# A nanobody against the archaeal nickel chaperone HypA

The target is HypA, an archaeal metallochaperone that helps deliver nickel to hydrogenases.

Target sequence: MHEYEVARKIRETIKSDKIGILEIIIQDFINLWFQGKRFTDEDFTKKLMSFAKTYDFGHVIILNGRKQGIAIRFWEKGRQIELKGE

Starting nanobody: EVQLVESGGGLVQAGGSLGLSCSASGLTFSLYNTGWYRQAPGKQREFVARILSSGSTYYADTVKGRFTISRDNAKNTVYLQMNSLKPEDTAVYYCSSRRYFGPPYWGQGTLVTVSS

Folding the sequences together gives this model.
């Protein structure tokens, strides 16, 4: 999927969501945008940051207990949301 | 084929407690964002609680402190523990699950009636 179409679908999902967030497993995001192409963690982080800046998303990488990235959380920048569920 | 099945609904007195379950086939809850919604007669369906693939949880203001959503990945089941129930909590409760885009999957619902 082209990165513009990925961004458009993320925004549509966030706008229709009651909480205003989208959480996506990192491997699913790689499959959507990069068609399953493999990257180092550093290259992926750079591409994600560039994507979020280009399309004006708030984002965070969710880590497991071993500090490995497992998911990405997106929201509309400037919106107040609870970034950590309790 | 994806199937979500809610269970645990029933009649309970105000101040009581009730636990709901949502079992899934055809999807793995740890990869999905799953939530509970409810609809009272004549009202719009409203958000109750959500557990994300990461395990993070979110609640509607009306249920915070009384309801707890949880997930058992080994049983592929999502739960809603409802405490300090009020007549206003009377509704059909639906389990809903989505991976990231598109329309969510929905269960058929389970009725919760809270008598005064």
């Amino acid at each position: 999927m082209h990165e513009y179409e990925v961004a458009r679908k993320i925004r549509e999902t966030i706008k229709s969501d009651k909480i205003g967030i989208l959480e996506i497993i990192i491997q699913d995001f790689i499959n959507l945008w990069f068609q399953g192409k493999r990257f180092t963690d550093e290259d992926f982080t750079k591409k994600l940051m560039s994507f979020a800046k280009t399309y004006d998303f708030g984002h965070v990488i969710i880590l497991n207990g071993r500090k490995q990235g497992i998911a990405i959380r997106f929201w509309e920048k400037g919106r107040q949301i609870e970034l950590k569920g309790e | 084929e994806v199937q979500l099945v809610e269970s645990g609904g029933g009649l309970v007195q105000a101040g009581g407690s009730l636990g709901l379950s949502c079992s899934a086939s055809g999807l793995t809850f740890s990869l999905y964002n799953t939530g509970w919604y409810r609809q009272a007669p004549g009202k719009q369906r409203e958000f109750v609680a959500r557990i994300l693939s990461s395990g993070s949880t979110y609640y509607a203001d009306t249920v915070k402190g009384r309801f707890t959503i949880s997930r058992d990945n080994a049983k592929n089941t999502v739960y809603l523990q409802m405490n300090s129930l009020k007549p206003e909590d009377t509704a059909v409760y639906y389990c809903s699950s989505r991976r990231y885009f598109g329309p969510p999957y929905w269960g058929q619902g389970t009725l919760v009636t809270v008598s005064s």

Residues are numbered sequentially along each chain, without an antibody numbering scheme. Nothing here has been measured: every structure and every effect on binding is a computed prediction.

The nanobody's CDR1 and CDR2 loops meet a target strand carrying E23 and I25. CDR2 also reaches the target's D17–I21 loop and C-terminal tail, while CDR3 lies against helices bearing K9, I10, D28 and L32. All substitutions are in the nanobody, and the starting design is the first lead.

## L31T and R98N

Carrying L31T and R98N, the nanobody is predicted to bind far worse than the current lead. Threonine in CDR1 still rests on the target's I25, as leucine does. In CDR3, R98 only grazes the target's T13 and D17, and asparagine makes no lasting contact. These modest changes do not explain so large a drop.

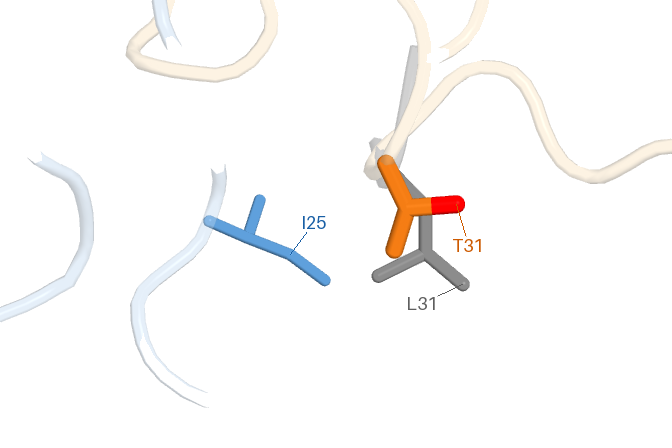
L31T beside the target's I25, with the old side chain gray, the new one orange and the target blue. Throughout, dashed lines are the polar contacts of just the one model drawn; the description keeps to bonds found in a majority of the models.

## L52V and Y58F

Introduce L52V and Y58F in CDR2, and the expected result is weaker binding. Valine keeps leucine's contact with the target's E23. Phenylalanine stays on the target's I19 and I21 and meets R73, but lacks tyrosine's hydrogen bond to the L83 backbone and its packing on E82 and G85. The missing hydroxyl may matter, though valine could share the blame.

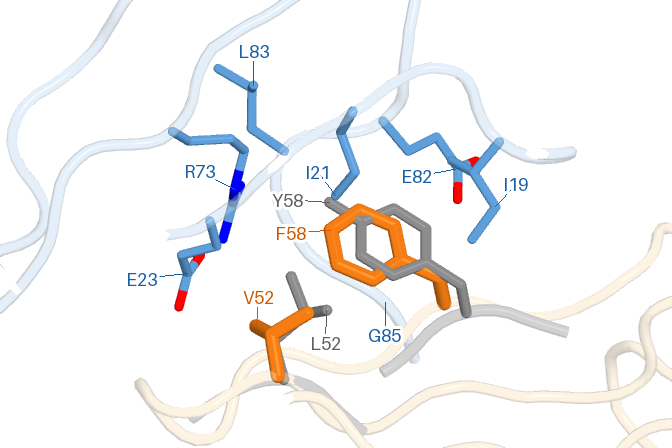
L52V and Y58F with the target's I19, I21, E23, R73 and nearby tail residues.

## N33D

The N33D variant is predicted to be far less able to bind. In CDR1, N33 hydrogen-bonds to the backbone of the target's E23, which aspartate hardly reaches. The nanobody's S53 also loses a hydrogen bond to E23, and its Y100 shifts from L32 toward E23 and I25. Aspartate probably suffers from lacking a side-chain donor and bringing negative charge near a glutamate.

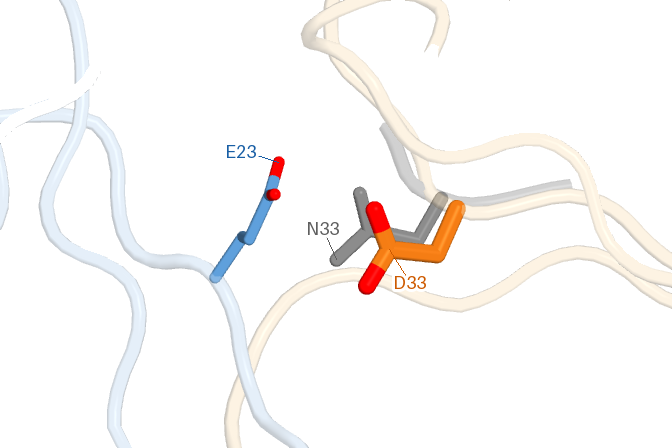
N33D beside the target's E23.

## L31Q

When introduced alone, L31Q impairs predicted binding. Glutamine still lies against the target's I25, while the nanobody's Y58 loses contact with G85. A polar amide is plausibly a poorer partner than leucine for isoleucine's hydrocarbon surface.

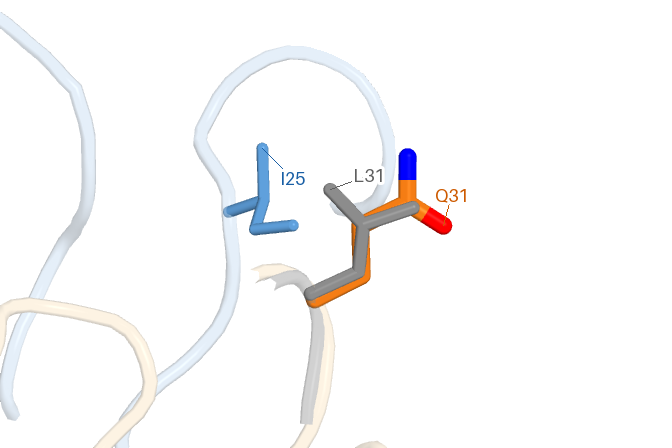
L31Q beside the target's I25.

## Y58V and F101A

With Y58V and F101A, the nanobody is expected to bind worse than the current lead. Valine retains only I19 among tyrosine's target partners. In CDR3, F101 packs against the target's K9, I10, L22 and L32, whereas alanine merely brushes T13. New hydrogen bonds, from the nanobody's R98 to S16 and its Y100 backbone to T13, apparently cannot make up for both rings.

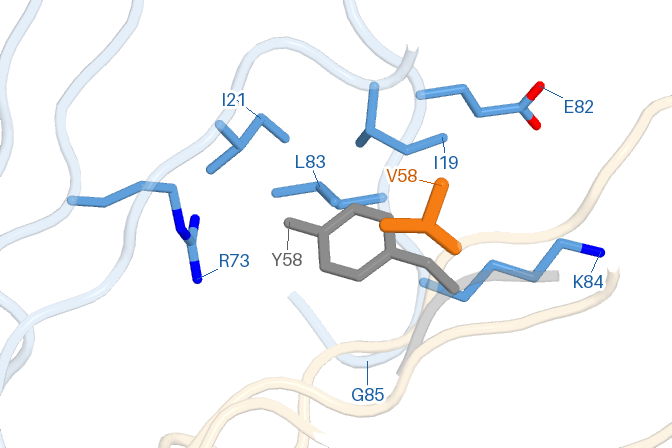
Y58V with the target's I19, I21, R73 and E82–G85.

## L31V and N33K

Introduce L31V and N33K, and predicted binding falls sharply. Leucine's packing on the target's I25 and asparagine's bond to E23 have no counterparts to inspect, because the complex cannot be modelled reliably. Neither substitution can be singled out.

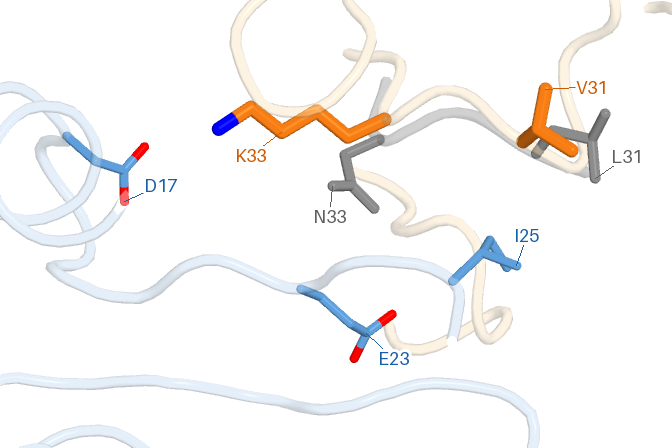
L31V and N33K with the target's D17, E23 and I25.

## T57P and Y59S

The T57P and Y59S variant is predicted to be better able to bind. In CDR2, T57 hydrogen-bonds to the backbone of the target's E86; proline instead bonds through its backbone to K84. The nanobody's S56 and Y58 also gain bonds to the K84 backbone. Serine gives up only Y59's faint contact with E86. The tail seems to find a better grip, and this candidate becomes the current lead.

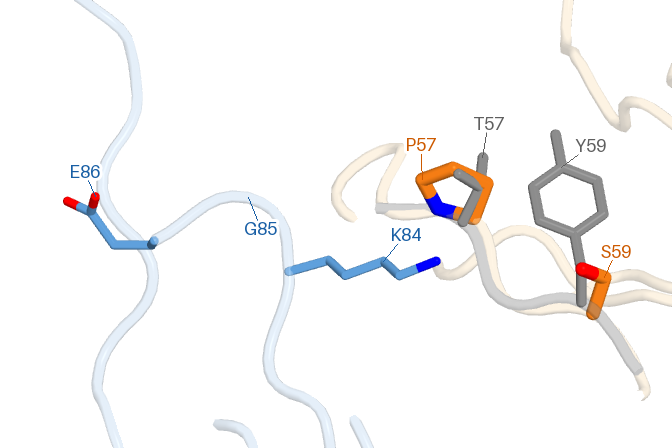
T57P and Y59S with the target's K84, G85 and E86.

## Y100F

When introduced into this lead, Y100F greatly impairs predicted binding. In CDR3, tyrosine packs on the target's I24, D28 and L32. Phenylalanine keeps the hydrophobic partners but loses D28, suggesting that this contact matters.

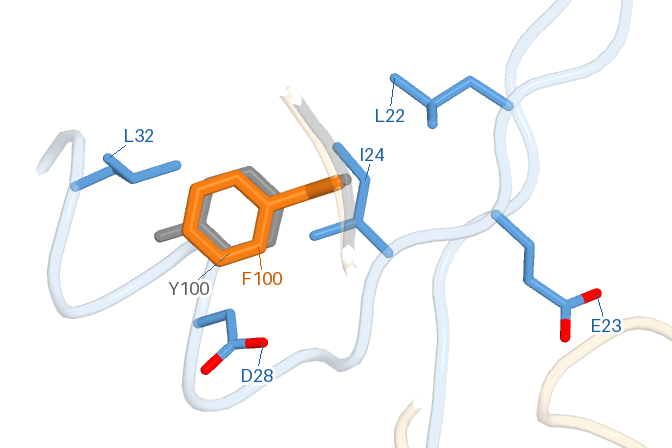
Y100F with the target's L22–I24, D28 and L32.

## F101R

Carrying F101R, the nanobody is predicted to bind far worse than the current lead. No trustworthy arrangement of the complex emerges. Phenylalanine sits among the target's I10, L22, L32 and K9, where arginine would presumably force a positive charge into a largely oily patch beside a lysine.

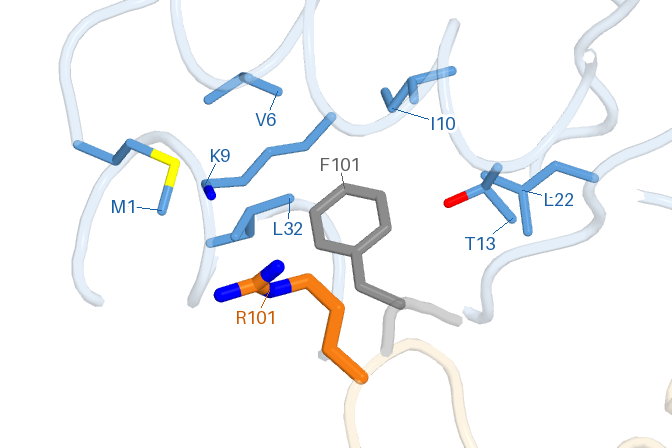
F101R with target residues including K9, I10, L22 and L32.

## N33A and R98K

Introduce N33A and R98K, and you get a steep decline in predicted binding. Alanine cannot make asparagine's bond to the target's E23, and lysine grazes only T13 where arginine also brushes D17. The nanobody's S56 and Y58 lose bonds to the tail too. Losing the amide is a plausible cause, consistent with N33D, but it is not isolated here.

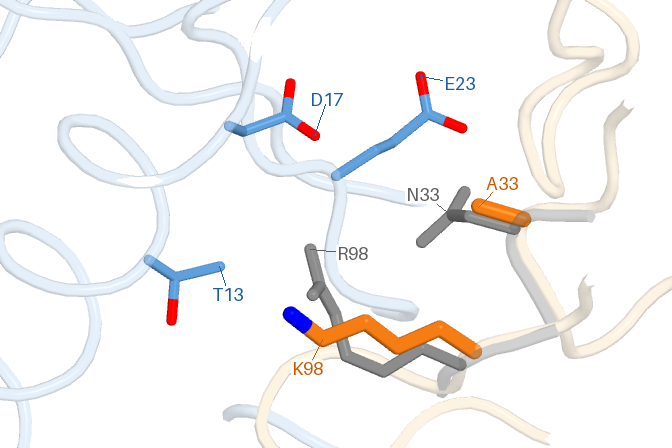
N33A and R98K with the target's T13, D17 and E23.

## S54L and Y58F

The S54L and Y58F variant is expected to be much less able to bind. In CDR2, leucine trades serine's hydrogen bonds with the target's E23 and R73 for packing on E23, I62 and I70. Phenylalanine keeps I19 and I21 but loses tyrosine's bonds to the E82 and K84 backbone. The nanobody's N33, S53 and S56 also lose bonds, and new ones from Y100 seem insufficient to repair the network.

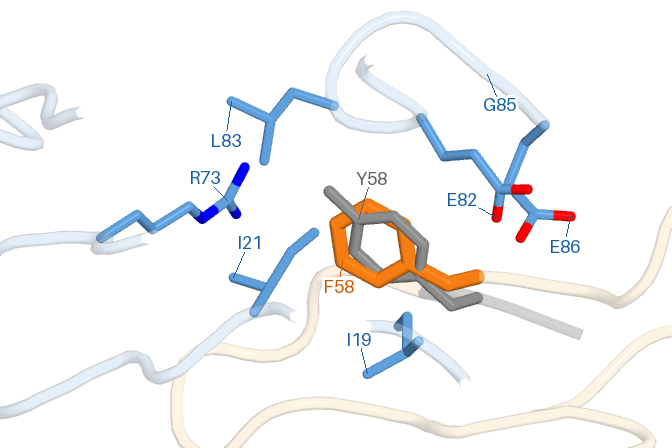
Y58F with the target's I19, I21, R73 and nearby tail residues.

## R50N and P57Y

Introduced together, R50N and P57Y improve predicted binding. In CDR2, asparagine gives up arginine's salt bridge to the target's D17 and scarcely touches its other partner, I19. Tyrosine pairs backbone to backbone with K84 and, unlike proline, packs on K84 and G85. The nanobody's Y37 and L52 gain contacts with D17 and I21, while F47 leaves K18 and I19. Both substitutions enter the current lead, with their separate contributions unresolved.

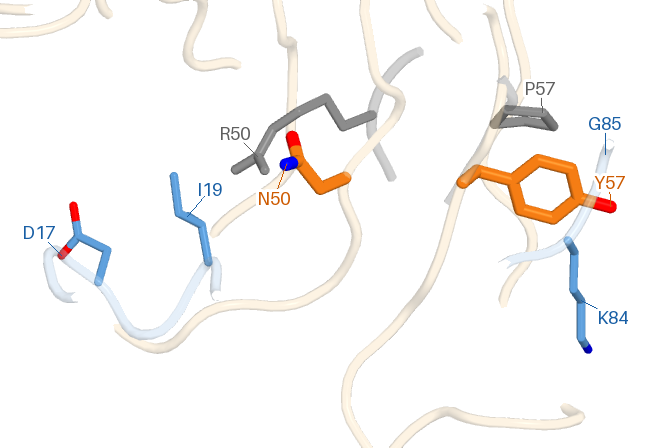
R50N and P57Y with the target's D17, I19, K84 and G85.

## Y57T

Carrying Y57T, which restores the starting residue, the nanobody is predicted to bind far worse than the current lead. Threonine only skims the target's K84–E86, losing tyrosine's packing and backbone bond. A new salt bridge from the nanobody's R98 to D17 does not rescue it. In this lead, the ring probably helps hold the tail where the backbones can pair.

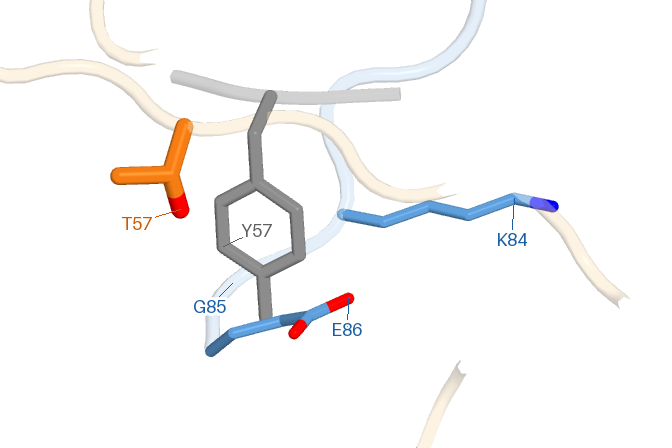
Y57T with the target's K84, G85 and E86.

## Y57W

Introduce Y57W, and there is little shift in predicted binding. Tryptophan preserves the backbone bond and packing with the target's K84, though not the G85 contact. Either aromatic ring seems to serve, and the current lead keeps tyrosine.

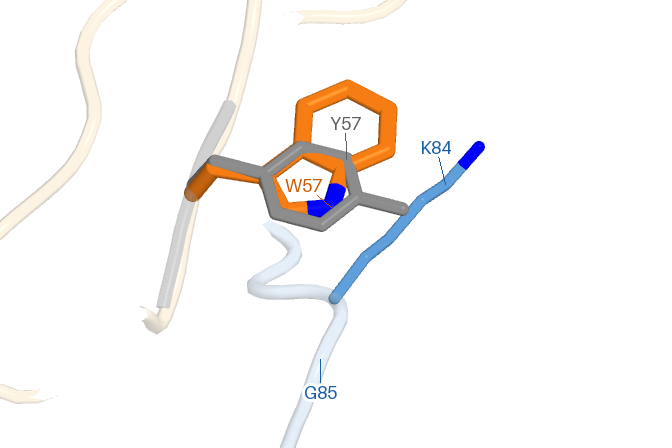
Y57W with the target's K84 and G85.

## G55Y

The G55Y variant is predicted to be less able to bind. Glycine in CDR2 barely reaches the target's K84, and tyrosine only brushes K84 and G85. The contacts offer no explanation; perhaps the loop needs glycine's backbone freedom.

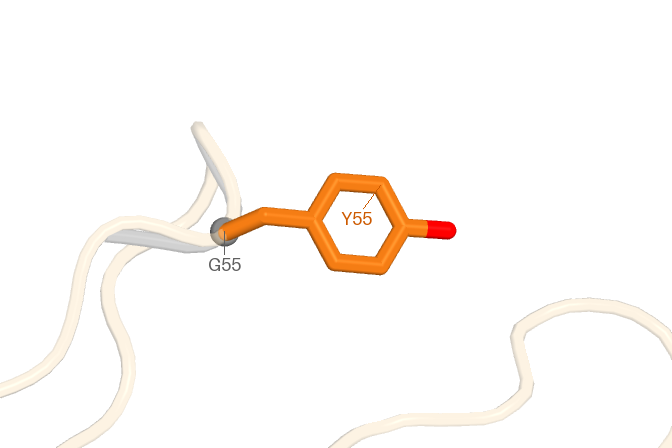
Close-up of G55Y, with no target residue near enough to be drawn.

## Y100M

When introduced into the current lead, Y100M improves predicted binding. Methionine drops tyrosine's contact with the target's I24 but keeps D28 and L32. The nanobody's Y37 and F47 gain packing on I19, and its S53 backbone regains a bond to E23. Set beside Y100F, this suggests that reaching D28 matters more than having a ring or hydroxyl. The substitution is kept.

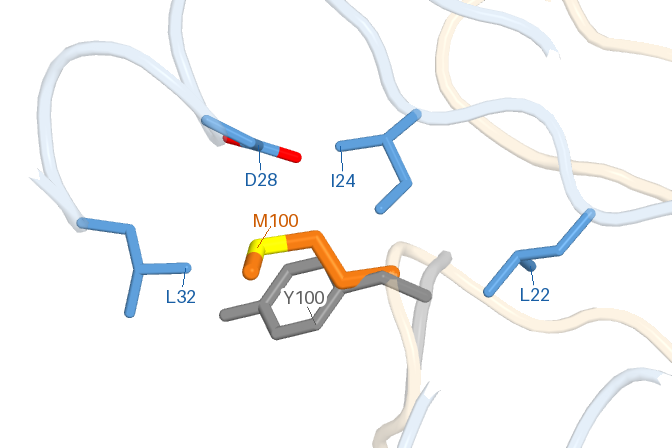
Y100M with the target's L22, I24, D28 and L32.

## The final design

The best design overall carries R50N, T57Y, Y59S and Y100M relative to the start. It is predicted to bind far better, with a confidently modelled interface.

Final sequence: EVQLVESGGGLVQAGGSLGLSCSASGLTFSLYNTGWYRQAPGKQREFVANILSSGSYYSADTVKGRFTISRDNAKNTVYLQMNSLKPEDTAVYYCSSRRMFGPPYWGQGTLVTVSS

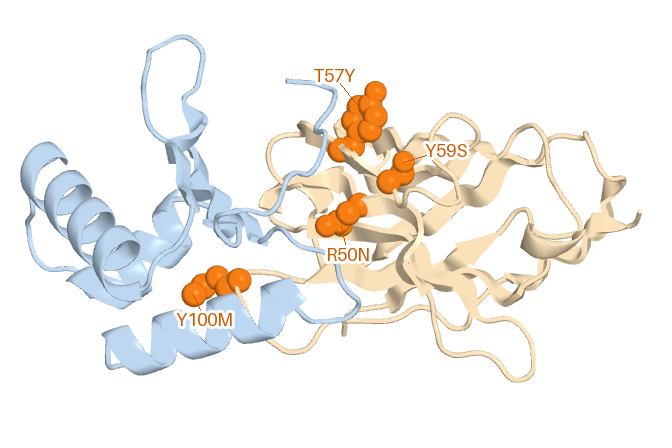
The final complex, with the target pale blue, the nanobody pale orange and the side chains that differ from the start as orange spheres.

## What HypA wants from a binder

Around the target's E23 and R73, the predictions favor small, neutral hydrogen-bonding residues: the nanobody's N33, S53, S54 and S56. Beside them, leucine at 31 suits the target's I25.

Along the target's tail, they favor tyrosine or tryptophan at nanobody position 57, paired with the K84 backbone. Tyrosine also appears preferred at 58, where it combines hydrogen bonding with packing on the target's I19 and I21, although it is never changed alone.

Against the helices, they favor a side chain at 100 that reaches both D28 and L32, with methionine the best tried, and hydrophobic F101 against I10 and L32. The nanobody's R99 pairs with D28 and its R45 with D17 in the final model, though neither is varied.

The predictions argue against charge at 33 or 101, glutamine at 31, bulk at 55, a return to threonine at 57 and phenylalanine at 100.